# Designing a nanobody against HPr

HPr is a small bacterial protein that carries phosphate groups between other proteins.

Target sequence: MPQQRVVRSIIVADPQGLHLRQAAECARVAAQFQCQISLKYGDRQAEDCRSPFDILQLGAGYGAEIIIEAVGPDAEQAVREIADILTSSYPA

Starting nanobody: EVQLVESGGGLVQPGGSLRLSCAASGSFATIAFGAWYRQAPGKGRELVAGILNIRRTFYADSVKGRFTISRDNAKNTLYLQMNSLRPEDTAVYYCAFEYFDERDYYVKEYWGQGTLVTVSS

Predicted starting complex, target first:
């Protein structure tokens, strides 16, 4: 079983920054993959993208640079889907 | 069902203090993330402070060291103590209780009506 390590940088696109609905979607999607996914913002880190409150505590606002790291057999697709969520802008 | 009643906003001089309160029906300490957000005119909403339980709190960099979030389990009330207030803290402050069900990743958010804080000389 090959392991992948994928790292990607994204910019938060929602004018209201990261919020619980977005963080919960990340957690839902992450649960479908067989890799460990972490997020970094500056010196803050969410070690497991399956805890939306850990994602929220990053405190990442609009325009924040988030580093996504995934390690596991499906890391490429996982990073792609997490990046899509984090760069989305949710309508009101 | 959660009902939120906010209070404590008002006009205050720079350097002053205010304490915001948000009374909730039901227990926020065991089932919900409690948070204070603010929105200044023409700006987006920003997370100011949050509390999951007594050991897990966090603050926006702009308020760290000046604001303190807390809760009173006996009163089901979320507080925001705001010290050393500055004109840039002027905003409508909203409390929120945010439920997350880890079994199906369901999110429910309850918001207060907002309370205006004006910091002006």

The site lies mostly on HPr's helices, where nonpolar L20, A24, P52, F53 and L56 mix with charged R21, R28 and D54. The structures and binding effects here are a model's best guesses, not measurements.

Each round mutates the parent, the best binder so far, beginning with one that the model cannot confidently dock. Nanobody numbering is sequential, and CDR1 to CDR3 are its binding loops.

## The loops and HPr's helices

Round 1. Is predicted binding worse or better with R56->Y and F58->L in CDR2, plus Y99->L and Y105->I in CDR3?

Result: Worse. Neither parent nor variant docks reliably, so contacts cannot say why.

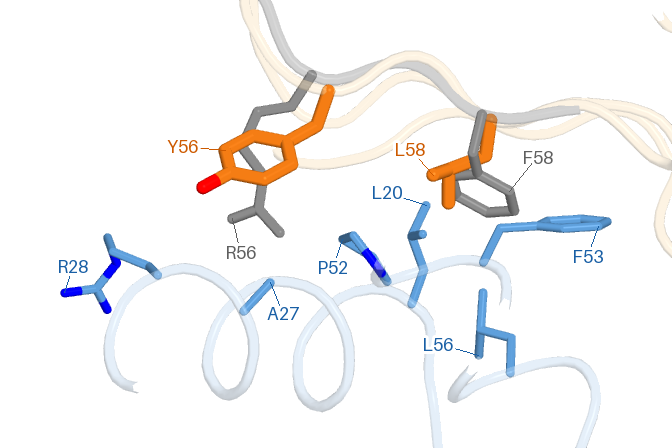
F58->L and R56->Y near HPr F53 and L56, with the old binder laid onto the new pose (old side chains gray, new orange, target blue). The close-ups each come from a single predicted structure, whose polar contacts are dashed; a bond that most other predictions lack is treated as absent in the text.

Round 2. Could I31->D and A32->N in CDR1, L52->I in CDR2 and E98->F in CDR3 cost the binder some predicted grip?

Result: No, the modelled grip tightens, and this becomes the parent. A credible pose emerges: F98 lies against HPr L20 and L56, I52 meets HPr F53, N32 grazes it, and D31 has no lasting partner. Replacing a charge with a ring plausibly suits this greasy patch, though no mutation is tested alone.

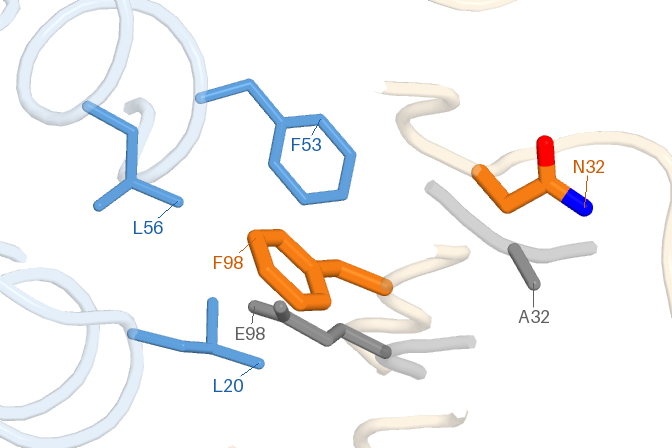
E98->F and A32->N beside HPr L20, F53 and L56.

Round 3. Does Y105->G enhance predicted binding?

Result: No, it sharply reduces it. The tyrosine rests on HPr A27 and R28, and with glycine the pose becomes uncertain. Glycine offers no side chain to cover that helix and may also loosen CDR3.

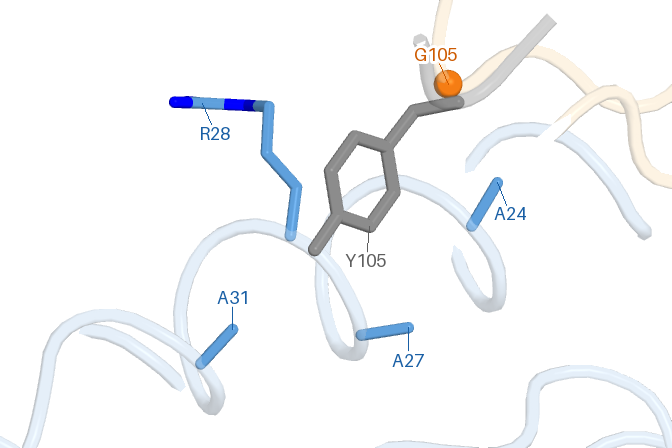
Y105->G near HPr A27 and R28, with the variant laid onto the earlier pose.

Round 4. True or false: F58->L with F100->W would cost some predicted binding.

Result: False; it stays about level, and the parent stands. In CDR3, W100 keeps phenylalanine's contacts with HPr A24, P52 and F53, adds A27 and hydrogen-bonds to the R50 backbone. L58 adds HPr L56 to its Q57 contact. Losses elsewhere, including binder D61's salt bridge to HPr R44, may offset these gains.

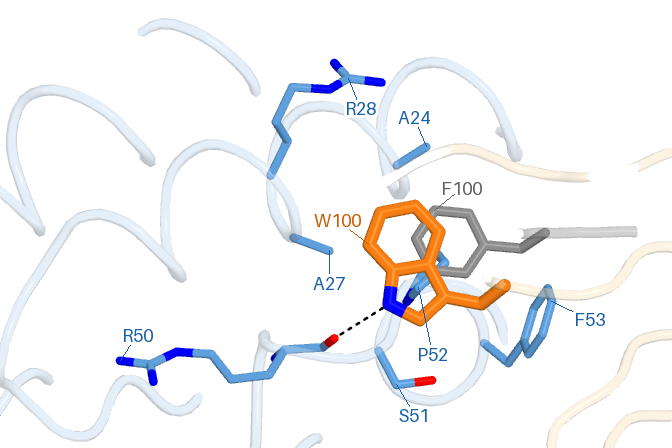
F100->W among HPr A24, A27, R50, P52 and F53.

Round 5. Is combining T30->G and F33->M in CDR1 with F100->W harmful or helpful?

Result: Helpful, the model suggests, and all three are kept. W100 again reaches HPr A27 and the R50 backbone, a bond phenylalanine's ring cannot donate. Flexible M33 preserves the packing on HPr F53 and L56, while position 30 still has no stable contact. Binder D31 now hydrogen-bonds to HPr S51. The credit cannot be divided.

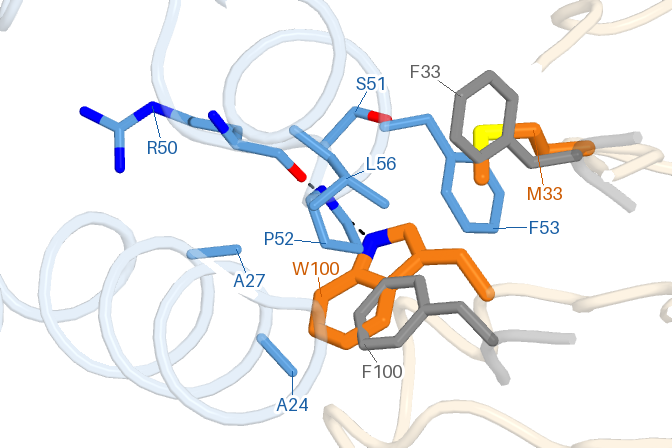
F100->W and F33->M with HPr A27, R50, F53 and L56.

Round 6. Is predicted binding worse or better with I54->S in CDR2 and V107->L in CDR3?

Result: Better, so both carry forward. Valine touches HPr L20, while the longer leucine also reaches F53, and binder Y105 gains a backbone hydrogen bond with HPr R28. Position 54 stays out of steady contact, making leucine the likelier, though unproven, contributor.

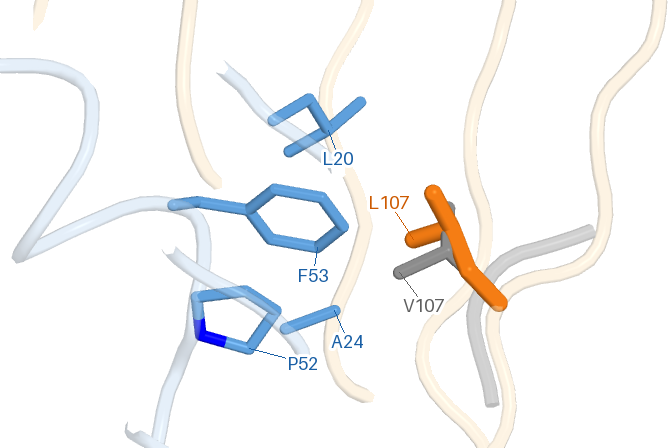
V107->L beside HPr L20 and F53.

## The core and its edges

Round 7. Could F58->L alone cost the binder some predicted grip?

Result: No, the modelled grip tightens, giving a new parent. Leucine keeps HPr L56 but releases Q57, and binder Y105 loses its backbone bond. In the framework, Y37 now packs against HPr A92, and R45 hydrogen-bonds to that residue's backbone despite nearing the like-charged HPr R21. The smaller side chain may let the binder settle differently. Round 4 shows no net gain with this mutation, so context seems to matter.

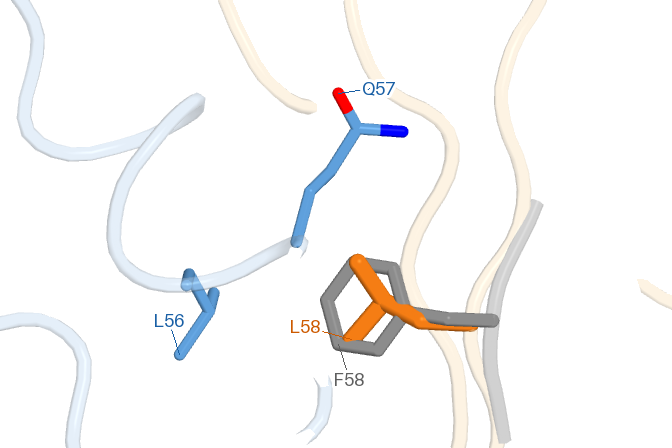
F58->L beside HPr L56 and Q57, with the old binder laid onto the new pose.

Round 8. Do A29->S in CDR1, N53->S in CDR2 and Y105->G enhance predicted binding?

Result: No, they reduce it. Positions 29 and 53 have no steady partner before or after. G105 makes a backbone hydrogen bond with HPr R28 but gives up tyrosine's packing on R28 and A31, the probable cost. The framework also leaves HPr A92.

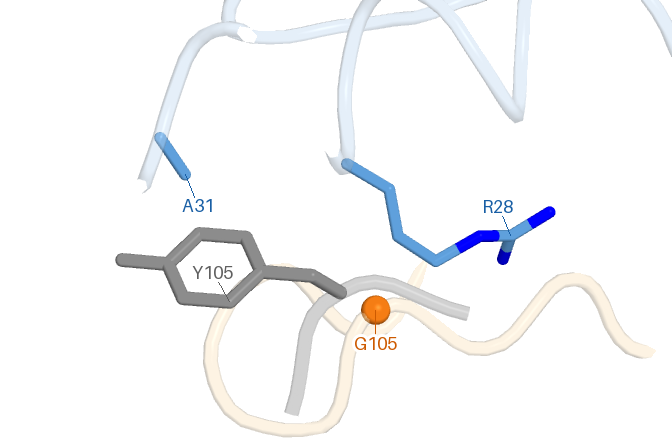
Y105->G beside HPr R28 and A31.

Round 9. True or false: L58->F, F98->I and L107->I would cost some predicted binding.

Result: True, the computed loss is large. F58 regains HPr Q57, and the smaller I98 still touches HPr L20 and F53. But I107 holds only HPr L20 and A24, where leucine also covers F53, and the framework's A92 contacts vanish. Staying hydrophobic is apparently not enough.

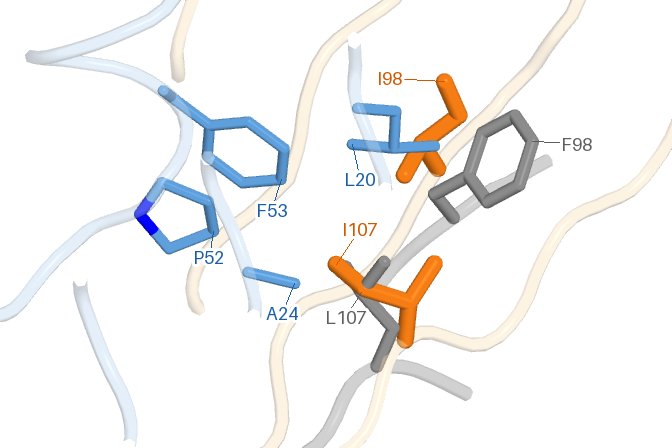
L107->I and F98->I near HPr L20, A24 and F53.

Round 10. Is L58->I with Y105->G harmful or helpful?

Result: Very harmful, by prediction. I58 touches HPr Q57 as well as L56, and binder E102 gains a salt bridge to HPr R50. Yet G105 again trades side-chain packing for a backbone bond, and the HPr A92 contacts go. Glycine's earlier showing makes it a suspect, without clearing isoleucine.

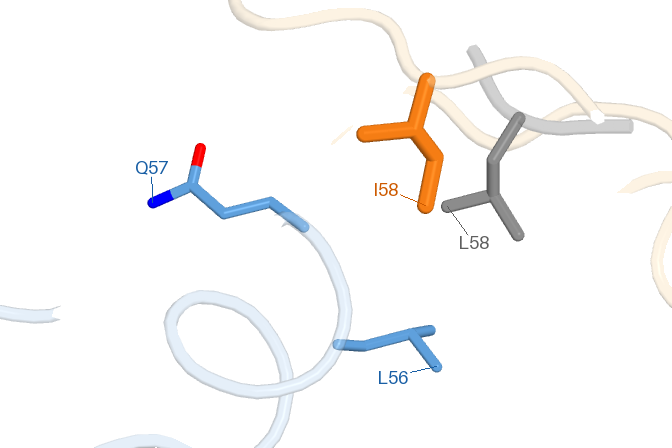
L58->I beside HPr L56 and Q57.

Round 11. Is predicted binding worse or better with D31->E, R56->H, F98->Y and Y105->F?

Result: Much worse. E31 keeps its bond to HPr S51 but brings its negative charge near HPr D54. H56 still touches HPr Q57, but loses arginine's hydrogen bond there and its salt bridge to D54. The more polar Y98 keeps HPr L20 and loses F53. F105 packs as tyrosine does, so the other changes look more responsible.

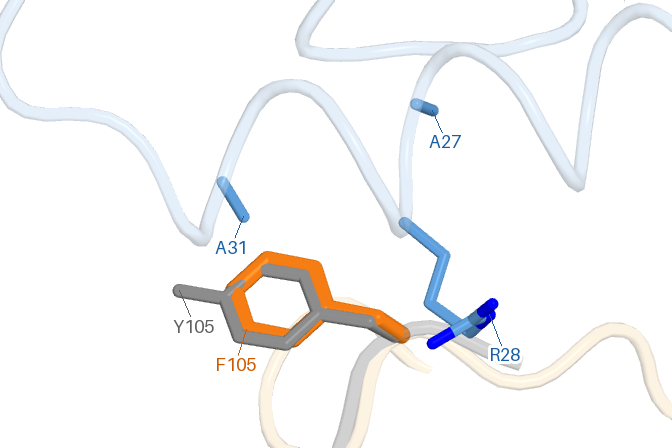
Y105->F beside HPr A27, R28 and A31.

## CDR3 and its neighbors

Round 12. Could L107->I alone cost the binder some predicted grip?

Result: Yes, the modelled grip loosens greatly. Isoleucine keeps HPr L20 and A24 but touches P52 instead of F53, and the framework releases HPr A92. These side chains are isomers, so shape probably matters: like valine, isoleucine branches next to the backbone and misses HPr F53.

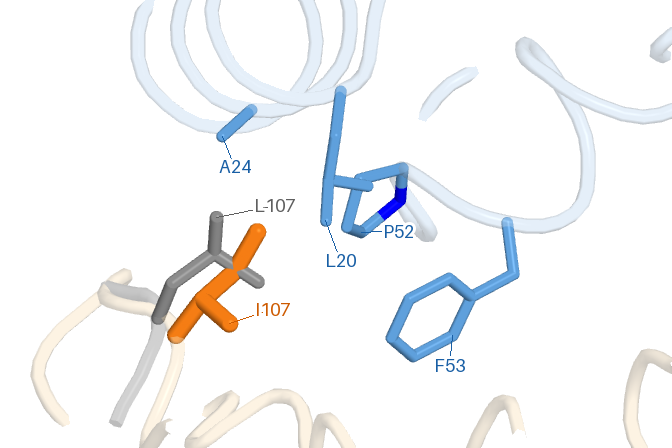
L107->I among HPr L20, A24, P52 and F53.

Round 13. Do D31->V, L107->Q and E109->D enhance predicted binding?

Result: No, it falls steeply, and no trustworthy pose remains. Valine cannot make aspartate's hydrogen bond to HPr S51, and glutamine brings a polar amide to a nonpolar patch. In CDR3, the shorter D109 may not reach HPr R21, glutamate's salt-bridge partner. Any of these could contribute.

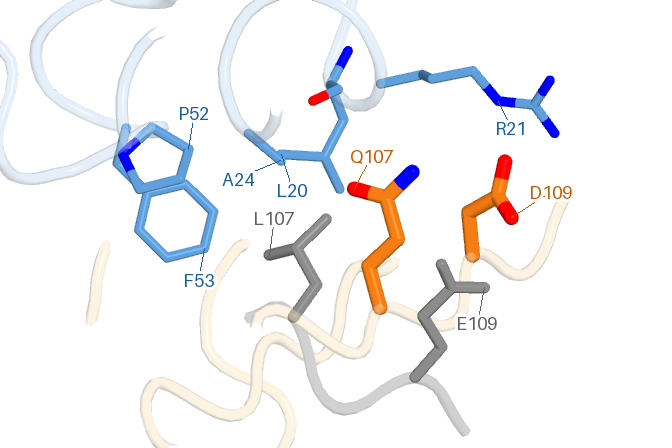
L107->Q and E109->D near HPr L20, R21 and F53.

Round 14. True or false: M33->I, Y105->I and L107->R would cost some predicted binding.

Result: True, much is lost, and the model cannot place the binder with confidence. Arginine may bury a charge where leucine meets HPr L20, A24 and F53. The isoleucines may also fit poorly where M33 covers HPr F53 and L56, and Y105 covers R28 and A31.

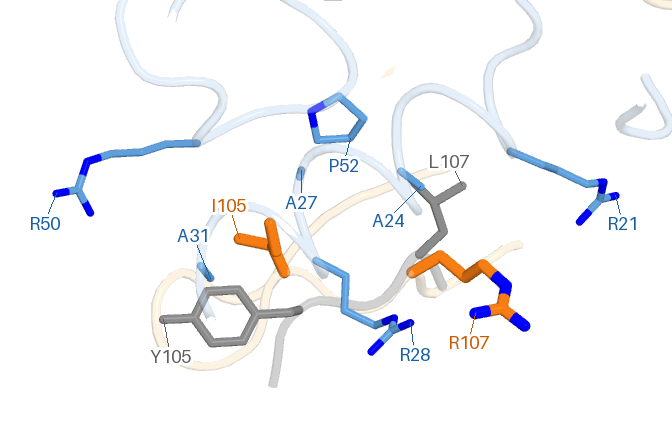
L107->R and Y105->I near HPr A24, R28 and A31, with the variant laid onto the earlier pose.

Round 15. Is combining F28->M and A29->S in CDR1 with E102->L and Y105->G in CDR3 harmful or helpful?

Result: Strongly harmful, the model suggests. The CDR1 positions remain without stable contacts, and L102 newly leans on HPr R50. That apparently cannot make up for G105 losing the packing on HPr R28 and A31, or the framework losing A92.

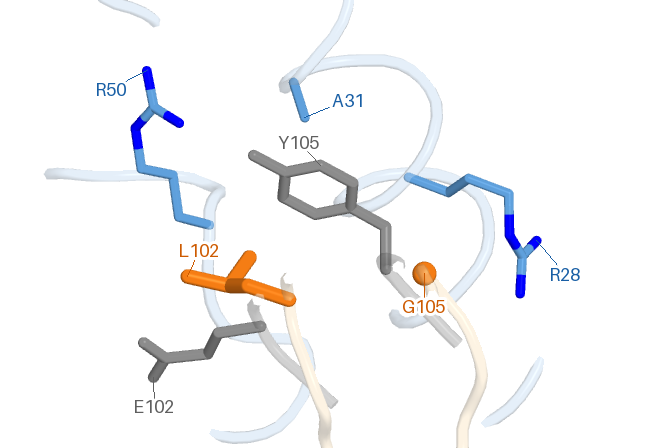
Y105->G and E102->L near HPr R28, A31 and R50.

Round 16. Is predicted binding worse or better with I52->A, R56->G, L58->I and L107->F?

Result: Far worse. A52 only brushes HPr F53 and Q57, where isoleucine packs, and G56 forfeits arginine's bonds to HPr D54 and Q57. I58 adds HPr Q57 and F107 keeps leucine's partners, while the A92 contacts disappear. Stripping CDR2 is a likely cause, and phenylalanine's own effect is unclear.

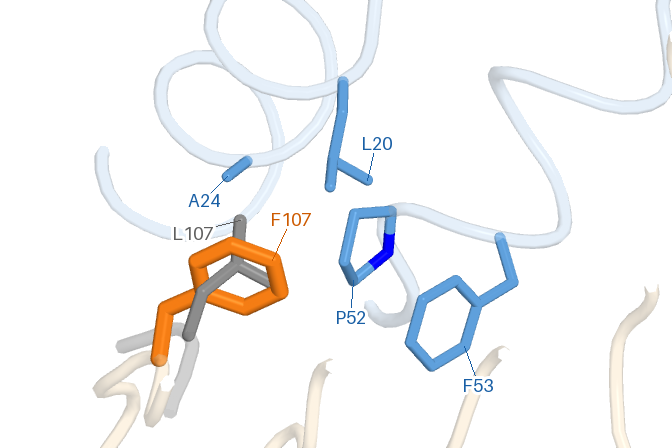
L107->F among HPr L20, A24, P52 and F53.

Round 17. Could Y105->L cost the binder some predicted grip?

Result: Yes, the modelled grip loosens. Leucine still packs on HPr R28 and A31 and adds a backbone hydrogen bond with R28, while binder Y37 leaves HPr A92. Local contacts do not explain the drop, though a flat ring may cover this helix better.

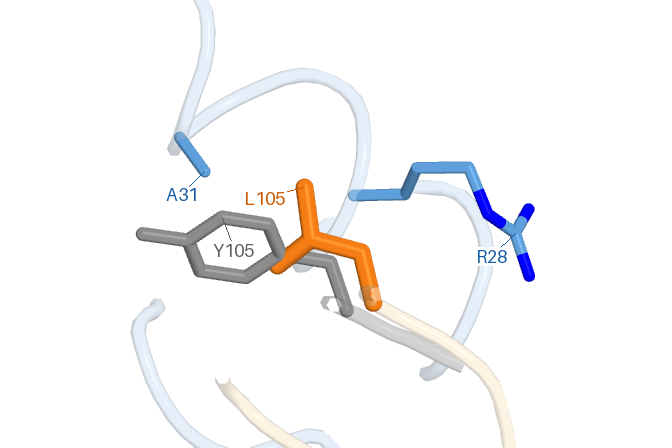
Y105->L beside HPr R28 and A31.

## What HPr asks of a binder

The best design comes from round 7, with a confident modelled interface and far better predicted binding than the start. It carries T30->G, I31->D, A32->N, F33->M, L52->I, I54->S, F58->L, E98->F, F100->W and V107->L.

Final nanobody: EVQLVESGGGLVQPGGSLRLSCAASGSFAGDNMGAWYRQAPGKGRELVAGIINSRRTLYADSVKGRFTISRDNAKNTLYLQMNSLRPEDTAVYYCAFFYWDERDYYLKEYWGQGTLVTVSS

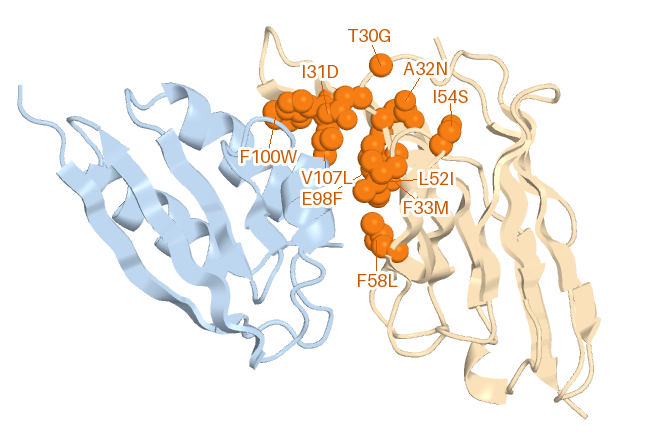
The final complex, with HPr pale blue, the binder pale orange and side chains that differ from the start as orange spheres.

The predictions favor a hydrophobic cluster around HPr F53, built from binder M33, I52, F98, W100 and L107 and extending to HPr L20, A24 and L56. Single mutations give the firmest guidance: leucine over isoleucine at 107, leucine over phenylalanine at 58, and tyrosine over glycine or leucine at 105, facing HPr R28 and A31.

Around that core, the favored design pairs binder D31 with HPr S51, binder R56 with HPr D54 and Q57, and binder E109 with HPr R21, while framework Y37 and R45 meet HPr A92. Evidence from combined mutations is less certain, but it argues against polar or charged residues at 107, tiny side chains at 52 and 56, and extra negative charge near HPr D54.